Q: What surface of this ArsR family transcriptional regulator does the antibody Fv cover?

A: One face of a helix, neighbouring strands and part of the N-terminal tail. The structures and binding changes here all come from computation, not measurement.

Q: The target is: MVRDSSREEDPPSVGDVLDALADDDARRIVTALSEPKTASDISEECDIPLSTTYRKLELLTDASLLSESTDIRRDGQHTTRYSVSFETVTVSIDEEDDREFEVDFTRPERTRDERLADLWSELREET

The starting Fv is: VH: EVQLQQSGAELVRPGASVKLSCTASGFTSSNLNIHWVKQRPEQGLEWIGRIDTGIDDIRYAPKFQDKATITADTSSNTAYLQLSSLTSEDTAVYYCTRPRPSSSYYLLYWGQGTTLTVSS VL: DIQMTQTTSSLSASLGDRVTISCRASQDVEALLNWYQQKPDGTVKLLIYYVDFLDSGVPSRFSGSGSGTDYSLTISNLEQEDIATYFCQQGRLFPYTFGGGTKVEIK

How are residues labelled?

A: Numbering runs sequentially along each chain. Antibody residues carry VH or VL; all others are the target's.

Q: VL Arg92 grazes Gly76 and His78. If I put leucine there, does predicted binding go down?

A: No, it holds steady. Leucine also only skims that stretch, so the position seems to contribute little. The starting Fv remains the working design.

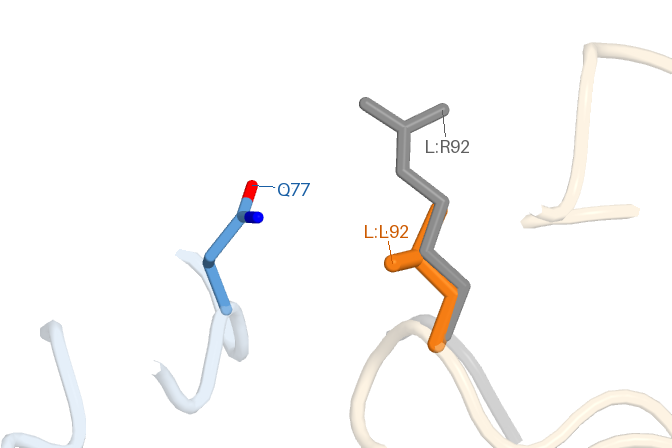
Leucine in place of VL Arg92 near Gln77, with old side chains gray, new ones orange and target residues blue. In every panel, a dashed line is a polar contact in that particular model; the text follows the consensus of the predictions, so the two can differ.

Q: VH Thr28 hydrogen-bonds to Asp10, VH Arg100 forms salt bridges with Glu58 and Asp62, and VL Leu93 rests on Gln77. Would proline, leucine and phenylalanine, respectively, mature affinity?

A: No, predicted affinity erodes, and the edits are dropped. Phenylalanine spreads across Asp75 to Gln77, but the hydrogen bond and both salt bridges vanish. Losing the positive charge beside two acids is a plausible cause.

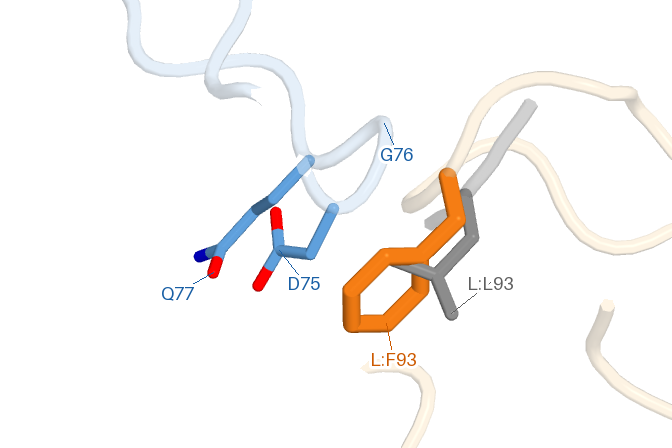
Phenylalanine in place of VL Leu93, with Asp75, Gly76 and Gln77.

Q: VH Ile55 lies against Met1 and Arg3, VH Ser102 hydrogen-bonds to Asp62, and VL Phe94 contacts Ile72, Gly76 and His78. Determine whether binding rises with leucine, aspartate and leucine, respectively.

A: No, it is predicted to fall, so none is kept. VH Leu55 keeps the same partners, but VL Leu94 loses Ile72. VH Asp102 gives up Asp62, and VH Arg100 loses its bridge to Glu58. Another acid may be unwelcome here.

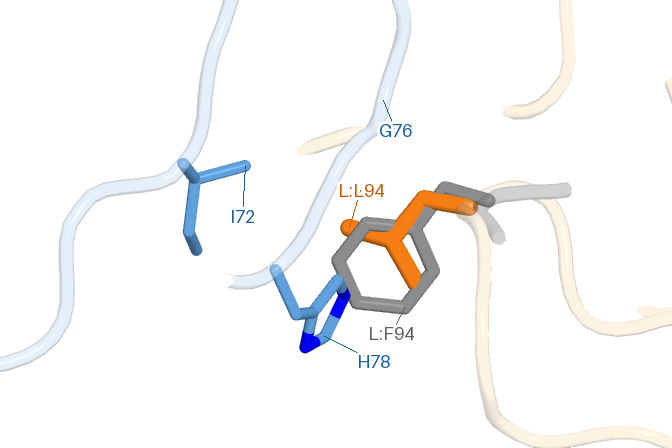
Leucine in place of VL Phe94, with Ile72, Gly76 and His78.

Q: What's the verdict on lysine in place of VH Ile55, serine in place of VH Pro101 and leucine in place of VL Arg92? The isoleucine sits on the tail, the proline brushes Arg7, and the arginine grazes Gly76 and His78.

A: Favorable: stronger predicted binding, and this becomes the working design. The pose shifts, shedding contacts with Met1 and Arg3. VH Ser101 hydrogen-bonds to Asp62 and VH Ser104 to Glu58, while the lysine and leucine make no lasting contact. Hydroxyls meeting those acids may explain the gain, though no edit is isolated as its cause.

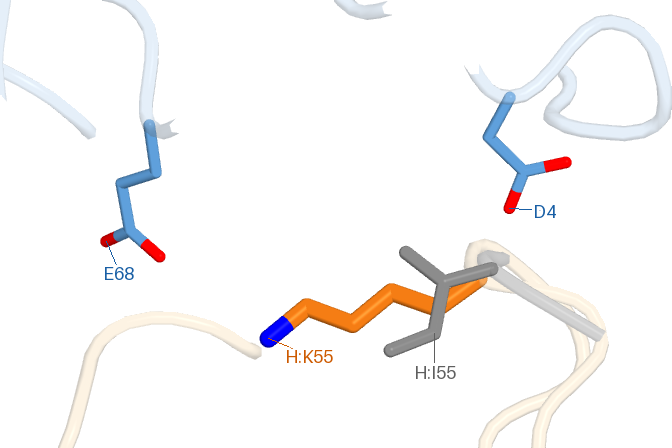
Lysine in place of VH Ile55, with Asp4 and Glu68, the old binder laid onto the new pose.

Q: Besides those two serine bonds, VL Tyr50 lies on Tyr54 and Arg55 and hydrogen-bonds to Glu58. With tyrosine in place of VH Ser101, histidine in place of VH Ser104 and glutamate in place of VL Tyr50, does binding go down?

A: Yes, the prediction drops sharply, with no reliable pose, and the edits are discarded. Rings may crowd the serines' sites, and glutamate could repel Glu58.

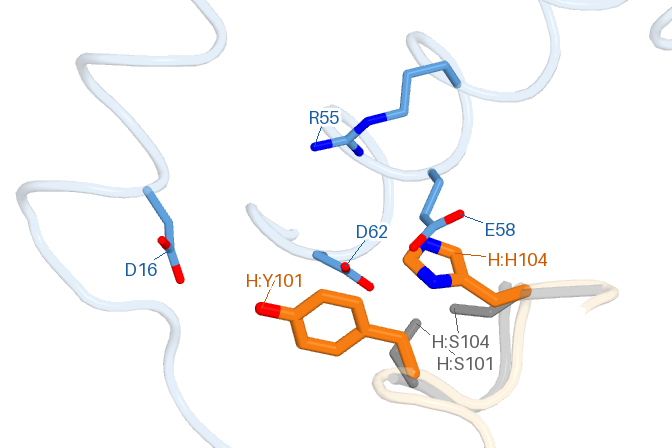
Tyrosine and histidine in place of VH Ser101 and VH Ser104, laid onto the earlier pose, with Arg55, Glu58 and Asp62.

Q: VH Tyr106 hydrogen-bonds to Glu58, VL Asp52 skims Ser51, and VL Phe53 covers Ser51, Thr52 and Arg55. Would phenylalanine, valine and tyrosine, respectively, mature affinity?

A: No, predicted affinity stays flat, and the working design stands. Both rings keep their packing, and valine still only skims Ser51. A hydrogen bond lost at Glu58 and one gained at Thr52 may cancel.

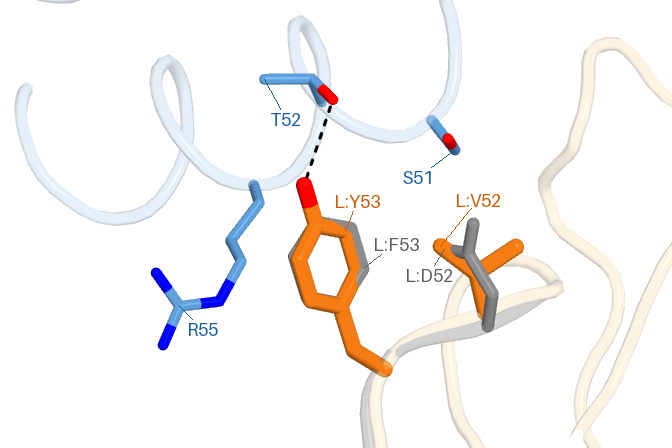
Tyrosine in place of VL Phe53 and valine in place of VL Asp52, with Ser51, Thr52 and Arg55.

Q: VL Ala31 sits against Leu50 and Ser51. Determine whether binding rises with tryptophan there.

A: No, it falls steeply in the prediction, and alanine stays. No convincing pose emerges, probably because the large ring cannot fit so close to the helix.

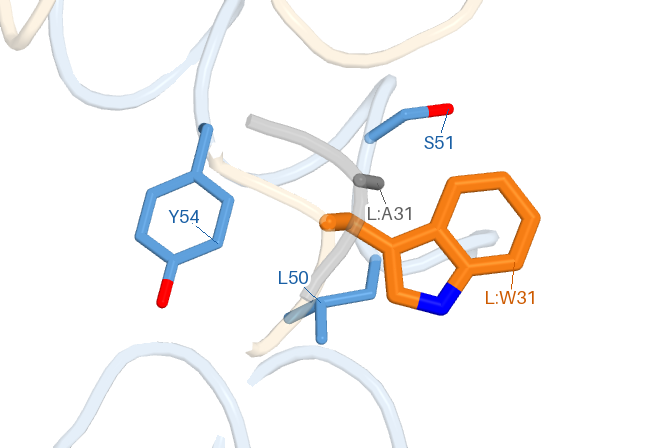
Tryptophan in place of VL Ala31, with Leu50, Ser51 and Tyr54.

Q: What's the verdict on aspartate alone in place of VL Tyr50, which contacts Tyr54, Arg55 and Glu58?

A: Unfavorable: much weaker predicted binding, so tyrosine stays. The pose is again uncertain. Aspartate removes the ring and brings negative charge near Glu58, and either could matter.

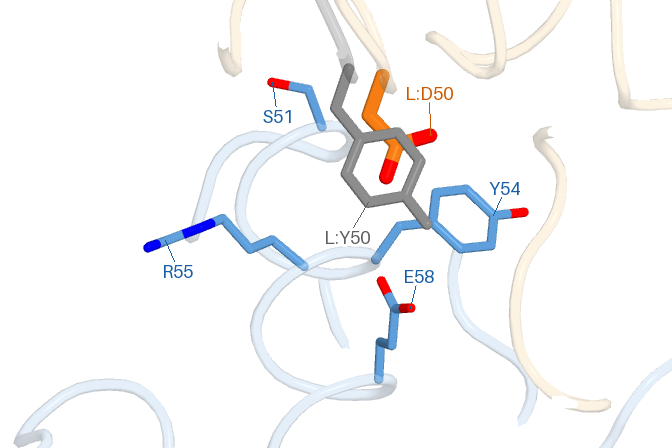
Aspartate in place of VL Tyr50, with Tyr54, Arg55 and Glu58.

Q: VH Tyr105 leans on Tyr54. If I introduce arginine there, does binding go down?

A: No, it is predicted to go up, and arginine joins the working design. The pose shifts, arginine hydrogen-bonds to Thr80 and Tyr82, and VL Leu93 settles against His78. The long side chain apparently suits the strand's hydroxyls.

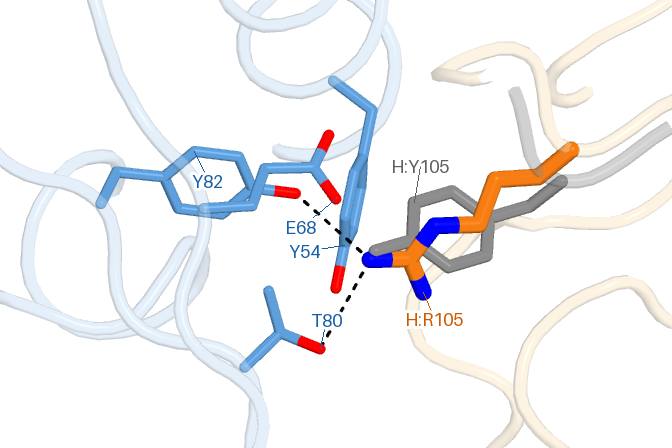
Arginine in place of VH Tyr105, with Tyr54, Glu68, Thr80 and Tyr82.

Q: VH Ser29 hydrogen-bonds to Asp10, while VH Tyr106 and VL Tyr50 both press on and hydrogen-bond to Glu58. Would lysine, asparagine and leucine, respectively, mature affinity?

A: No, computed affinity erodes, and none is retained. Lysine merely touches Asp10, asparagine has no stable partner, and leucine keeps only Tyr54 and Arg55. Stripping both rings from Glu58 probably hurts.

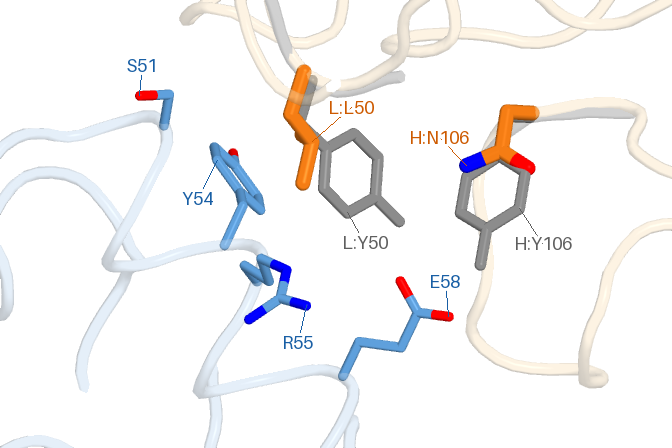
Leucine in place of VL Tyr50 and asparagine in place of VH Tyr106, with Tyr54, Arg55 and Glu58.

Q: VH Ser30 bonds to Asp10 through its backbone, VH Ser103 touches Thr61 and hydrogen-bonds to Asp62, and VH Tyr106 holds Glu58. Determine whether binding rises with phenylalanine, arginine and isoleucine, respectively.

A: No, the prediction falls a long way, and the edits are dropped. The backbone bond survives, but arginine trades Asp62 for a salt bridge with Glu9, isoleucine hardly reaches Glu58, and VH Arg105 loses Tyr82. A bridge to the tail seems poor compensation.

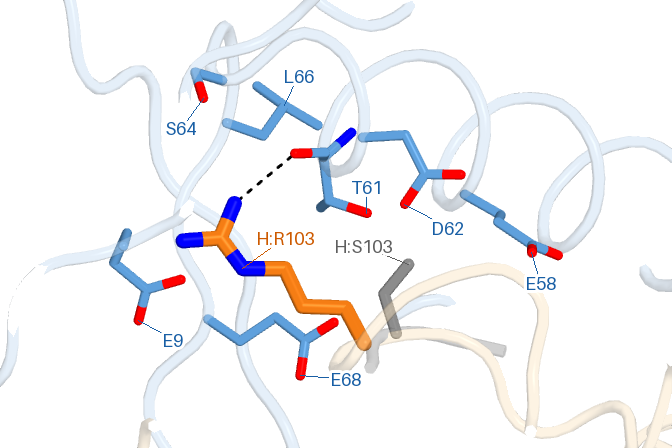
Arginine in place of VH Ser103, with Glu9, Thr61 and Asp62.

Q: VL Glu30 lies against Leu50 and Tyr54, hydrogen-bonding to the latter. What's the verdict on tyrosine there?

A: Unfavorable: far weaker predicted binding, so glutamate stays. The ring keeps only Leu50, and VH Arg105 loses its bond to Tyr82. Glutamate may help set the whole pose by anchoring Tyr54.

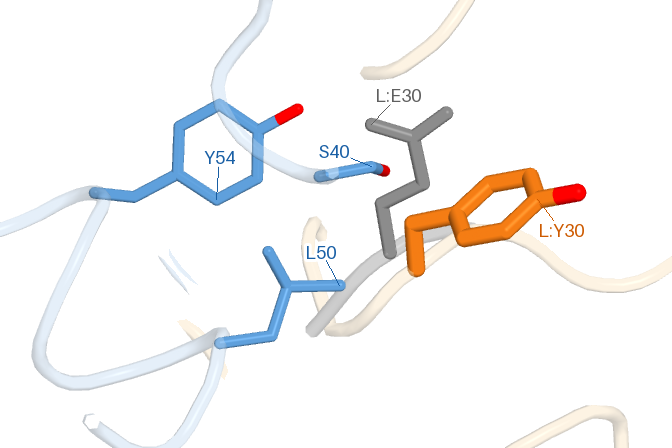
Tyrosine in place of VL Glu30, with Ser40, Leu50 and Tyr54.

Q: VH Ile58 has no regular contact with the target. With threonine there, does binding go down?

A: No, it is predicted to hold steady, leaving the working design unchanged. Threonine also stays clear of the target, and a new bond from VH Asn31 to the Glu8 backbone brings no evident benefit.

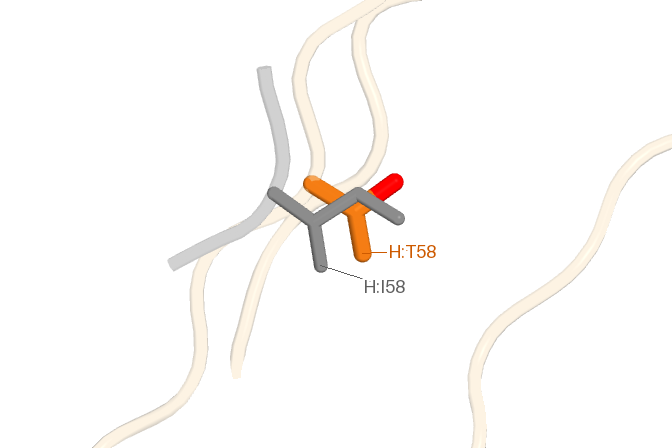
Threonine in place of VH Ile58, with no target residue close enough to draw.

Q: VL Val51 rests on Ser51 and VL Asp52 skims it. Would threonine and glutamate, respectively, together with threonine in place of VH Ile58, mature affinity?

A: Yes, predicted affinity matures, and all three are kept. VL Glu52 lies against Ser51 and hydrogen-bonds to it, while VL Thr51 eases away. VH Thr58 was neutral alone, which points to the VL pair, perhaps glutamate's longer reach.

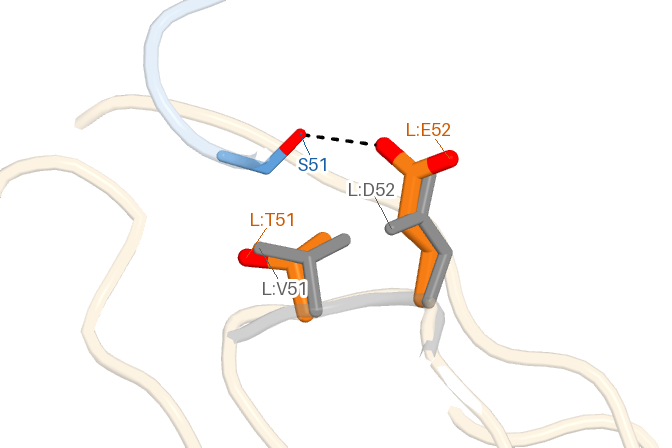
Glutamate in place of VL Asp52 and threonine in place of VL Val51, with Ser51.

Q: Which candidate is best overall?

A: That last one, predicted to bind far better than the start, with a confidently modelled interface. It carries VH Lys55, VH Thr58, VH Ser101, VH Arg105, VL Thr51, VL Glu52 and VL Leu92.

Its sequence is: VH: EVQLQQSGAELVRPGASVKLSCTASGFTSSNLNIHWVKQRPEQGLEWIGRIDTGKDDTRYAPKFQDKATITADTSSNTAYLQLSSLTSEDTAVYYCTRPRSSSSRYLLYWGQGTTLTVSS VL: DIQMTQTTSSLSASLGDRVTISCRASQDVEALLNWYQQKPDGTVKLLIYYTEFLDSGVPSRFSGSGSGTDYSLTISNLEQEDIATYFCQQGLLFPYTFGGGTKVEIK

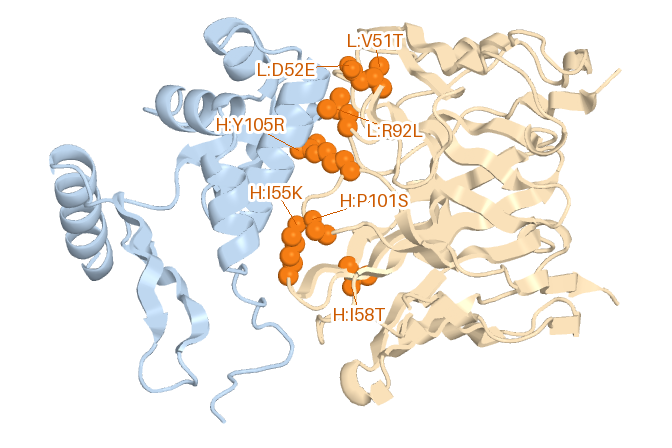
The final complex, target pale blue and binder pale orange, with side chains that differ from the start as orange spheres.

Q: What does this target want from a binder?

A: The predictions favor surrounding Glu58 and Asp62 with positive charge and hydrogen-bond donors: VH Arg100, small serines at VH 101, 103 and 104, and VL Tyr50. They favor aromatic rings at VH 106 and VL 53, and arginine at VH 105 reaching Tyr82. Along the helix they prefer a small residue at VL 31, with glutamates at VL 30 and VL 52 bonding to Tyr54 and Ser51.

They disfavor an acid at VL 50 and the rings tried at VL 30 and VL 31. Bulky replacements for the serines and loss of the ring at VH 106 also look costly, though these appear only in combined edits.